Q: What chemical problem does this site pose for a nanobody?

A: The target is a bacterial pyrroline-5-carboxylate reductase catalytic N-terminal domain-containing protein. Its site mixes arginines and glutamates with aromatic rings, prolines and glycines, so a binder has to cover nonpolar surface while accommodating charges of both signs. Every structure and outcome here is a prediction, and none rests on a binding measurement.

Q: Here are the sequences, each numbered consecutively, without an antibody numbering scheme.

Target: MKLAFVGGTGPEGLGLAMRMALAGHEVAIGSRSTERGLEGATKVAEKVEGAKTSGGANAEVIPDADVVFLTFPYSGQEATLAALGSALDGKIVCNVVAPLEFQQGVGAVALNVPGNSALQESIKQLPNARIVSAFQNMSAEELQETEHPIDCDVLVCGRDVEAKQVVISLANQIQGVRGVDAGGPSQSRYVEMLTSLLININRKYKTQSSIKLVGLDGGH

Starting nanobody: EVQLVESGGGLVQPGGSLRLSCAASGFTFDDYAMSWVRQAPGKGLEWIGTISNGGSTDYNPSLKSLVTISRDNSKNTLYLQMNSLRAEDTATYYCAAGFAAFATDDVDLLKYWGQGTTVTVSS

The predicted pose of the binder on its target:
């Protein structure tokens, strides 16, 4: 498949792109500018031998994409989606956003999101896009260590059953990862909040932890 | 309450140097990547560079030879050293903060912003 990464030049976007390139997908790194997108594509190609990469401005990488990943912070969601507008119409979109901040003396804190979740806000903003959420709980550091499997469940939320199945299939192609259908858009707030919990646990134990659902049969 | 306050702007002659500071409060400074961004009169926002929470720097290639970004986590302060200033470097200079896990070279993705300090390069 051809996969685009909006705002994909940061460690999280690059890490996901590296894993998808390792699985044999073509990856296109999007940024505010063509130049920075091309630099991101170079980083993927340097990390993953034989990777099929391209780069460009966010709007340039979308038209040919089969799936578009939103790999930016919550603070940038409204403006970035407004700038893209109808370019995402009919596209399968994977929203990776976890609304959080860091508070002194506390650590990572999940934000109260007026529209309940970043996923639900993105669906409302772009009603003609096929938006699901996933990958919020995966660390950029683990993603970029491409020589190692990741022992993790990826919880996929959304209303579009076919789009969820595509994203679950992509998650399953990351070595050691299992994609799990976690229900409708309103479930996404719990998964988005999990990111803050895992960050705080990781800081306390000085480790990289993940989650797995005990008791599932596996599969889609 | 998060606050970013820039200082050190002013009038400087062509060829001169200037050091800008940004005092941060209301958040754990060490958890954020910090960026400098400028806006020349009548122009859009231009990313200058970013320094990660661990101290690694990344610069706009067009400005790389003119600027150095540093941070002092013990003082919650970000710095921008500018050298060999030209008239086209006249702008408002902003301090901004973003999460290190995401692109911090994209001004639309930066979370916290200062009010800016004005630098005028004129003979």
């Amino acid at each position: 498949m051809k996969l685009a990464f909006v705002g994909g030049t940061g460690p999280e976007g690059l890490g996901l792109a590296m894993r998808m390139a390792l699985a044999g997908h073509e990856v296109a790194i999007g940024s505010r500018s063509t130049e920075r997108g091309l630099e991101g594509a170079t980083k993927v190609a340097e990390k993953v031998e034989g990777a099929k990469t391209s780069g460009g401005a966010n709007a340039e990488v979308i038209p040919d994409a089969d799936v578009v990943f939103l790999t930016f912070p919550y603070s940038g969601q409204e403006a970035t989606l407004a700038a893209l507008g109808s370019a995402l119409d009919g596209k399968i979109v994977c929203n990776v956003v976890a609304p959080l901040e860091f508070q002194q003396g506390v650590g990572a804190v999940a934000l109260n999101v007026p529209g309940n979740s970043a996923l639900q806000e993105s669906i409302k903003q772009l009603p003609n896009a096929r938006i699901v959420s996933a990958f919020q709980n995966m660390s950029a550091e683990e993603l970029q260590e491409t020589e190692h499997p990741i022992d993790c469940d990826v919880l996929v939320c959304g209303r579009d059953v076919e789009a969820k199945q595509v994203v679950i299939s992509l998650a399953n192609q990351i070595q050691g990862v299992r994609g799990v259908d976690a229900g409708g858009p309103s479930q996404s707030r719990y998964v988005e909040m999990l990111t803050s919990l895992l960050i705080n646990i990781n800081r306390k134990y000085k480790t990289q932890s993940s989650i797995k659902l005990v008791g599932l049969d596996g599969g889609h | 309450e998060v606050q970013l306050v820039e200082s050190g702007g002013g009038l400087v002659q062509p060829g001169g140097s200037l050091r800008l500071s940004c005092a941060a409060s209301g958040f754990t400074f060490d958890d954020y990547a910090m960026s400098w961004v400028r806006q020349a009169p009548g122009k859009g926002l231009e990313w200058i560079g970013t320094i990660s929470n661990g101290g690694s720097t990344d610069y706009n290639p067009s400005l790389k030879s003119l600027v150095t970004i540093s941070r002092d986590n013990s003082k919650n302060t970000l710095y921008l050293q500018m050298n060999s200033l030209r008239a086209e470097d006249t702008a408002t200079y902003y301090c901004a903060a973003g999460f290190a896990a995401f692109a911090t070279d994209d001004v639309d993705l930066l979370k916290y912003w200062g009010q800016g300090t004005t630098v005028t390069v004129s003979s």

Each design is compared with the baseline, the best design so far. What does mutating the binder's leucine 110 to isoleucine do?

A: It comes out far behind in the prediction. Leu110, in CDR3, has no consistent target contact, yet with isoleucine the nanobody cannot be placed reliably. Contacts do not explain this, though branching closer to the backbone may disturb the loop.

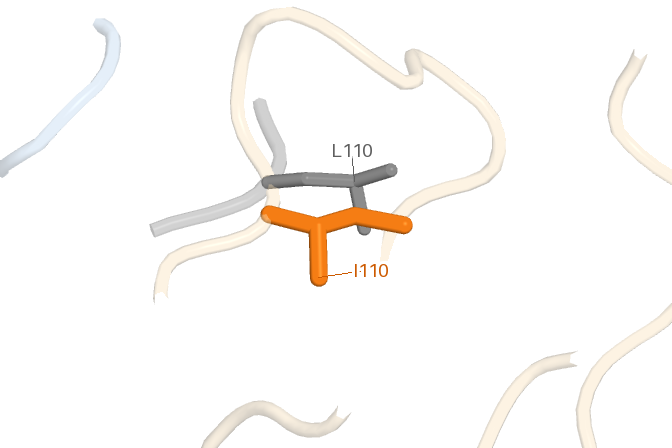
Leucine 110 to isoleucine is shown with the old side chain gray and the new one orange, and no target residue (blue in close-ups) near enough to draw. In every panel, a dashed line is a polar contact in that particular model; the text goes by what most predictions agree on, which may be fewer bonds.

Q: What about its neighbor, leucine 109 to histidine?

A: The prediction puts this far ahead, and it becomes the baseline. Leu109 rests against the target's Phe72, Pro73 and Gly76. Histidine keeps the first two and adds a backbone hydrogen bond with target Ser75, so a flat ring may fit better here. Elsewhere, binder Thr28 and Asp108 gain packing against target Gln104 and Ala79, respectively, while binder Phe99 leaves target Pro73 and binder Asp105 loses its hydrogen bond to target Thr9.

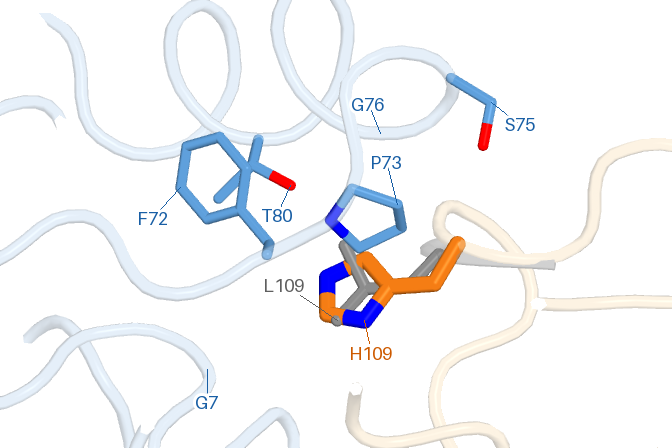
Leucine 109 to histidine is shown with target Phe72, Pro73, Ser75 and Gly76.

Q: How does aspartate 31 to glutamine fare?

A: It falls far behind the new baseline. Both side chains at this CDR1 position touch the target's Phe102, but only aspartate forms a salt bridge with target Arg203. The missing charge is a likely cause, although binder His109 also shifts, trading its bond with target Ser75 for one with Thr80.

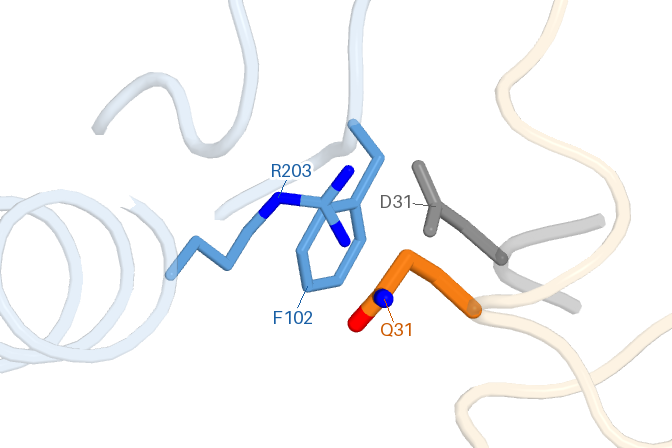
Aspartate 31 to glutamine appears beside target Phe102 and Arg203.

Q: And threonine 28 to valine, also in CDR1?

A: That design comes out behind. Thr28 lies against the target's Gln103 and Gln104, whereas valine keeps only Gln104. Binder Phe27 gains a backbone hydrogen bond with that same glutamine, which apparently does not compensate. Threonine's hydroxyl may suit these polar surroundings better than a methyl group.

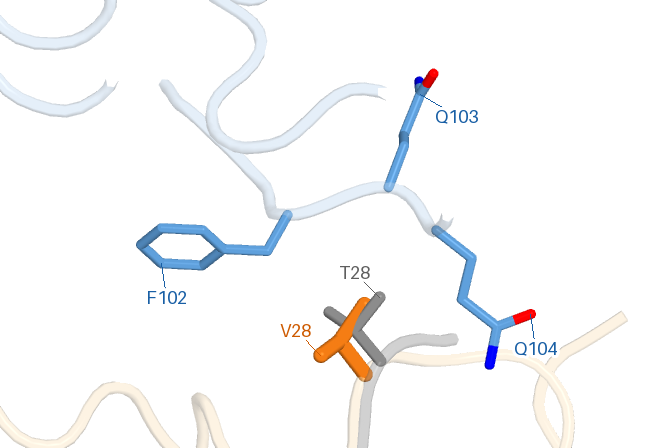
Threonine 28 to valine is drawn with target Phe102, Gln103 and Gln104.

Q: What happens in CDR2 with aspartate 58 to threonine?

A: It lands far behind in the prediction. Asp58 forms a salt bridge with the target's Arg36, and the variant has no dependable docked arrangement. A neutral threonine cannot replace that charge pair, which probably helps position the nanobody.

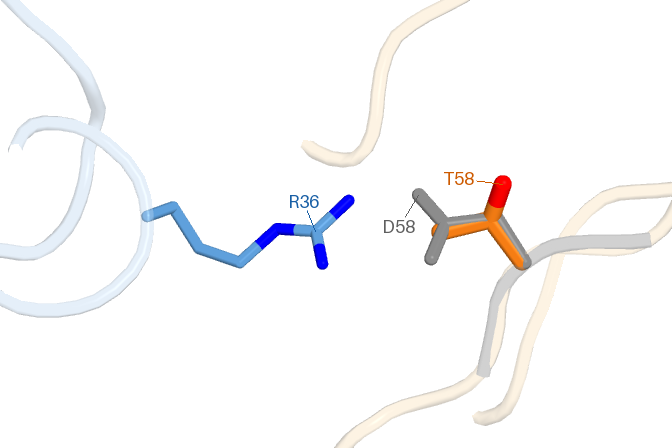
Aspartate 58 to threonine is overlaid on the baseline pose beside target Arg36.

Q: Back in CDR1, what about threonine 28 to aspartate?

A: The baseline stays ahead. Threonine's packing against target Gln103 and Gln104 gives way to glancing contacts, and the new carboxylate forms no salt bridge with nearby target Arg203. Since valine also trails, neither similar shape nor polarity alone seems to replace threonine.

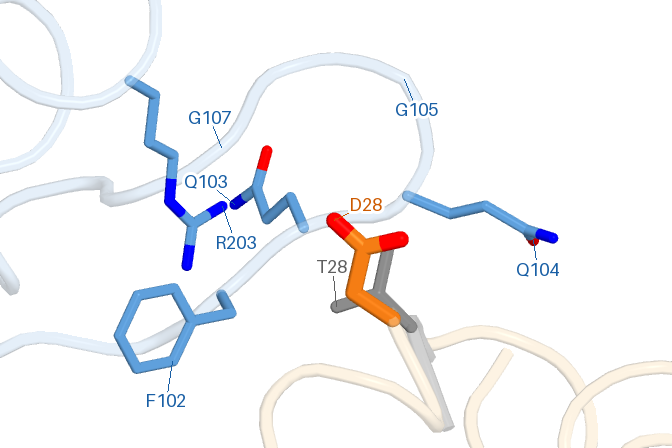
Threonine 28 to aspartate is shown near target Gln103, Gln104 and Arg203.

Q: What does aspartate 105 to leucine do in CDR3?

A: This mutation comes out far behind. Asp105 both lies against the target's Arg36 and pairs with its charge. Leucine has a similar branched shape but no charge, and the modelled complex becomes uncertain, suggesting that nonpolar contact is not enough here.

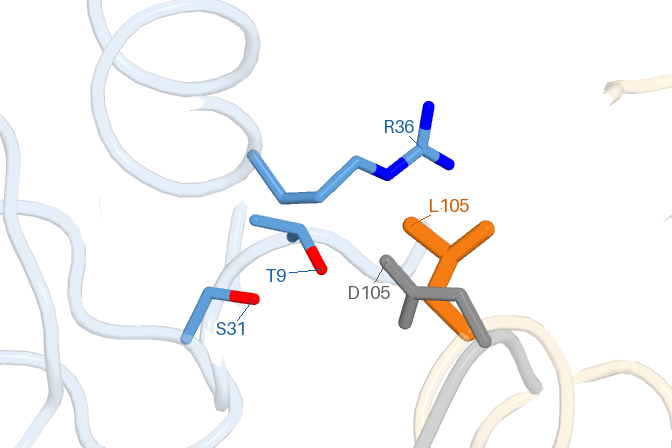
Aspartate 105 to leucine is superimposed on the baseline pose with target Thr9, Ser31 and Arg36.

Q: And aspartate 58 to glutamate?

A: Far behind is where the prediction places it. Glutamate keeps the charge that Asp58 offers target Arg36, yet no trustworthy pose emerges. Taken with the threonine result, this suggests that the position needs aspartate's short reach as well as its charge.

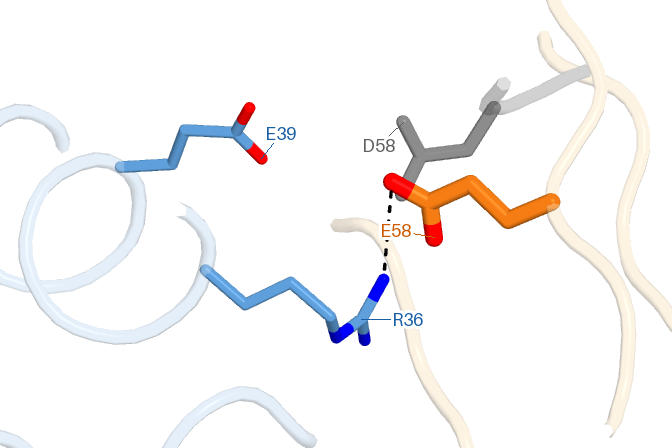
Aspartate 58 to glutamate appears with target Arg36 and Glu39.

Q: How does histidine 109 to phenylalanine compare?

A: It comes out ahead and is carried forward as the baseline. Phenylalanine preserves the packing against target Phe72 and Pro73 and the backbone hydrogen bond with Ser75, and it adds contact with target Gly7 and Gly76. A slightly larger, nonpolar ring plausibly covers the surface these glycines leave open. The gain comes despite lost packing between binder Thr28 and target Gln104, and between binder Ala103 and target Thr9.

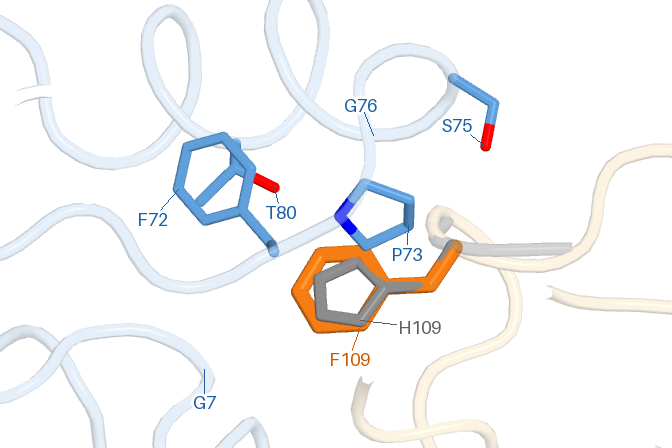
Histidine 109 to phenylalanine is drawn among target Gly7, Phe72, Pro73, Ser75 and Gly76.

Q: What about tyrosine 112 to arginine, at the end of CDR3?

A: The two come out about level, so the baseline keeps tyrosine. Tyr112 only grazes the target's Glu101. Arginine forms a salt bridge with it, but binder Lys111 loses its own bridge to that glutamate, so one charge pair seems simply to replace another.

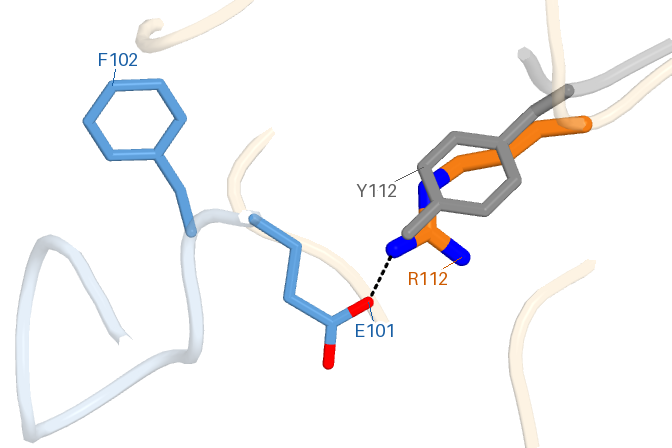
Tyrosine 112 to arginine is shown beside target Glu101 and Phe102.

Q: What follows from alanine 103 to valine?

A: The design drops far behind. Ala103, in CDR3, brushes the target's loop at Gly7, Thr9 and Gly10, while valine brushes Gly10 and Pro11. Binder Thr104 and Asp105 even gain contacts with target Thr9 and Ser31, respectively, so the contacts offer no clear explanation. A branched side chain may be hard to accommodate here.

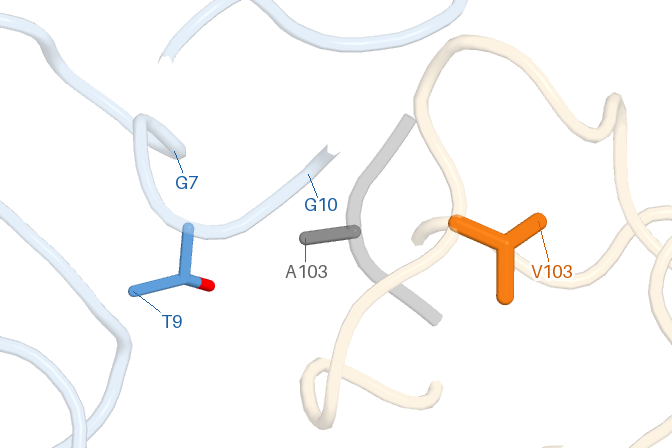
Alanine 103 to valine appears with target Gly7, Thr9 and Gly10.

Q: And aspartate 108 to tryptophan?

A: In the prediction it finishes far behind. Asp108, in CDR3, forms a salt bridge with target Arg32 and sits against target Ala79. With tryptophan, the nanobody finds no convincing placement. Lost charge, added bulk or both could be responsible.

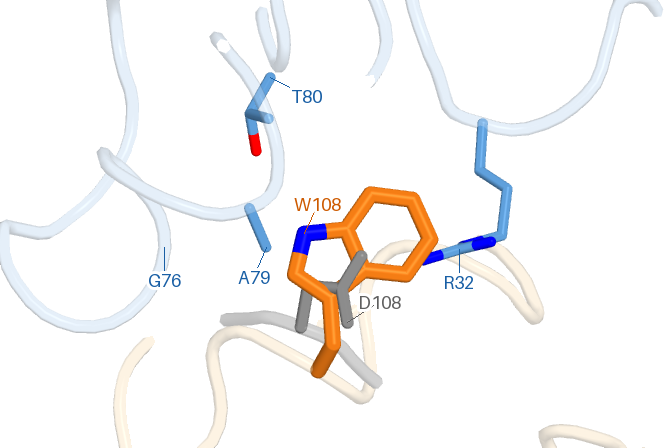
Aspartate 108 to tryptophan is overlaid on the baseline pose near target Arg32, Ala79 and Thr80.

Q: How does alanine 103 to aspartate turn out?

A: It comes out far behind. Where alanine makes only light contact, aspartate presses against target Thr9 and hydrogen bonds to it and to the Gly10 backbone. However, binder Pro61 and Phe99 lose their packing against target Glu35 and Glu101, respectively. The new bonds may not repay the cost of stripping water from a carboxylate, and together with valine, this points to a preference for a small residue.

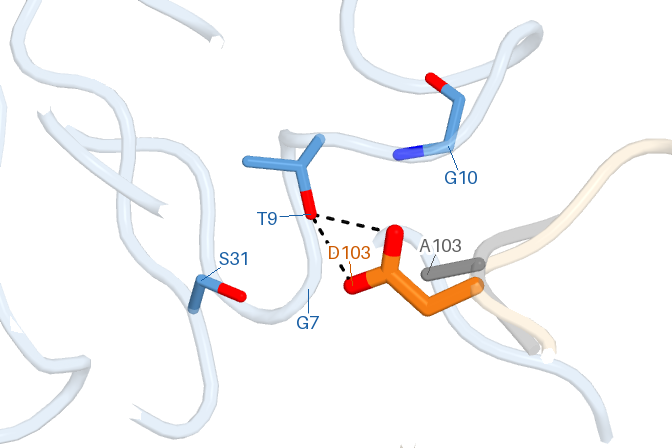
Alanine 103 to aspartate is drawn with target Gly7, Thr9, Gly10 and Ser31.

Q: What about the binder's own phenylalanine 102 to histidine?

A: That leaves the design behind the baseline. This CDR3 phenylalanine touches the target's Glu12, Thr71, Phe72 and Pro73, and histidine retains only the last two. The smaller, more polar ring probably fills the space less completely.

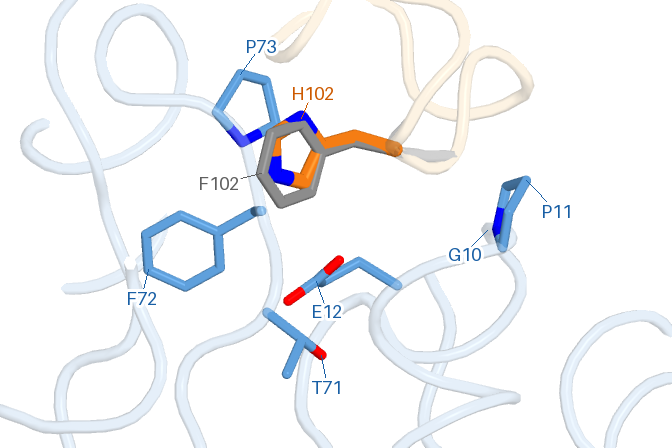
Binder phenylalanine 102 to histidine is shown among target Glu12, Thr71, Phe72 and Pro73.

Q: What does phenylalanine 109 to tryptophan do?

A: The prediction puts it far behind. Tryptophan still contacts target Gly7, Phe72, Pro73 and Gly76, but a hydrogen bond to target Thr80 replaces the backbone bond with Ser75, and binder Asp108 comes away from target Ala79. The double ring may be large enough to displace this stretch of CDR3.

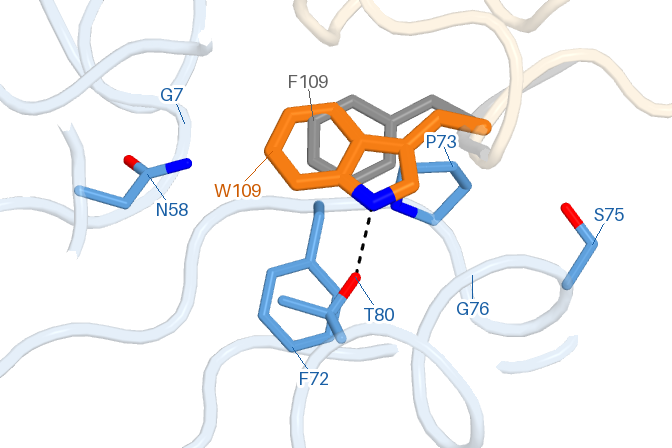
Phenylalanine 109 to tryptophan appears with target Phe72, Pro73, Ser75 and Thr80.

Q: And aspartate 105 to glutamate?

A: It comes out behind. Glutamate keeps both the packing and the salt bridge with target Arg36 and adds hydrogen bonds to target Thr9 and Ser31, so the contacts do not account for the result. Ordering a longer side chain may carry a cost. The setback is milder than leucine's against its own baseline, consistent with charge mattering here.

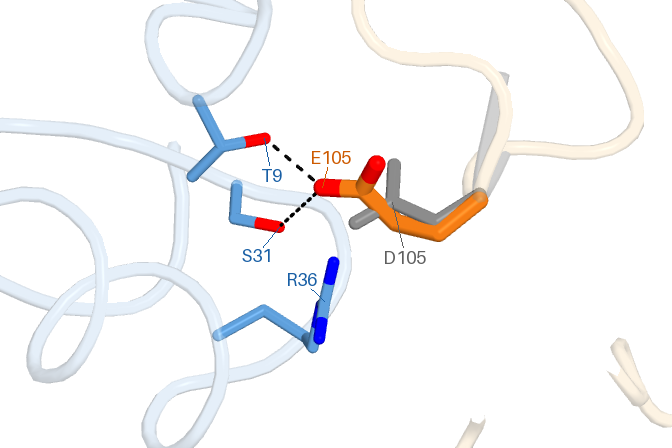
Aspartate 105 to glutamate is drawn beside target Thr9, Ser31 and Arg36.

Q: How does tyrosine 32 to valine fare in CDR1?

A: This design ends up far behind in the prediction. Tyr32 lies against the target's Phe102 and hydrogen bonds to its backbone. Valine has neither the reach nor the hydroxyl, which may be why the variant's position on the target is unresolved.

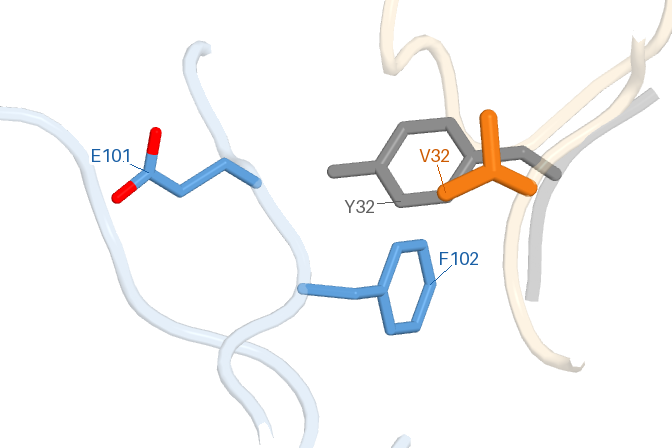
Tyrosine 32 to valine is shown with target Glu101 and Phe102.

Q: Which design is best overall?

A: It is the one whose only net mutation is leucine 109 to phenylalanine, reached by way of histidine. It comes out far ahead of the starting nanobody, with moderate confidence in its predicted interface.

Final nanobody: EVQLVESGGGLVQPGGSLRLSCAASGFTFDDYAMSWVRQAPGKGLEWIGTISNGGSTDYNPSLKSLVTISRDNSKNTLYLQMNSLRAEDTATYYCAAGFAAFATDDVDFLKYWGQGTTVTVSS

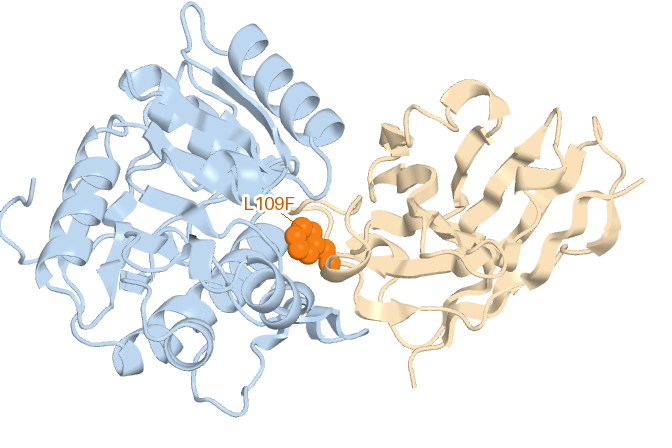
The whole complex shows the target in pale blue and the binder in pale orange, with the side chain from leucine 109 to phenylalanine as orange spheres.

Q: What does this target want from a binder?

A: The predictions favor aromatic packing flanked by short acidic side chains. Binder Phe102 and Phe109 cover the target's Phe72 and Pro73, and at position 109 phenylalanine does better than leucine, histidine or tryptophan. Binder Tyr32 meets the target's Phe102 with both a ring and a hydrogen bond. Binder Phe99, framework Trp47 and the backbone of Ala101 also make contacts, though no mutation tests them.

For the target's arginines, the predictions favor binder aspartates: Asp31 for Arg203, Asp58 and Asp105 for Arg36, and Asp108, alongside the untested Asp106, for Arg32. Binder Lys111 already pairs with target Glu101, and a second positive charge next to it brings no clear gain.

They also favor keeping the binder's Thr28, small Ala103 and Leu110, even where direct contact is slight or absent. They disfavor neutralizing the tested aspartates, lengthening those at 58 and 105, or shrinking the aromatic side chains at binder positions 32 and 102. Extra hydrogen bonds alone do not put a design ahead in the prediction.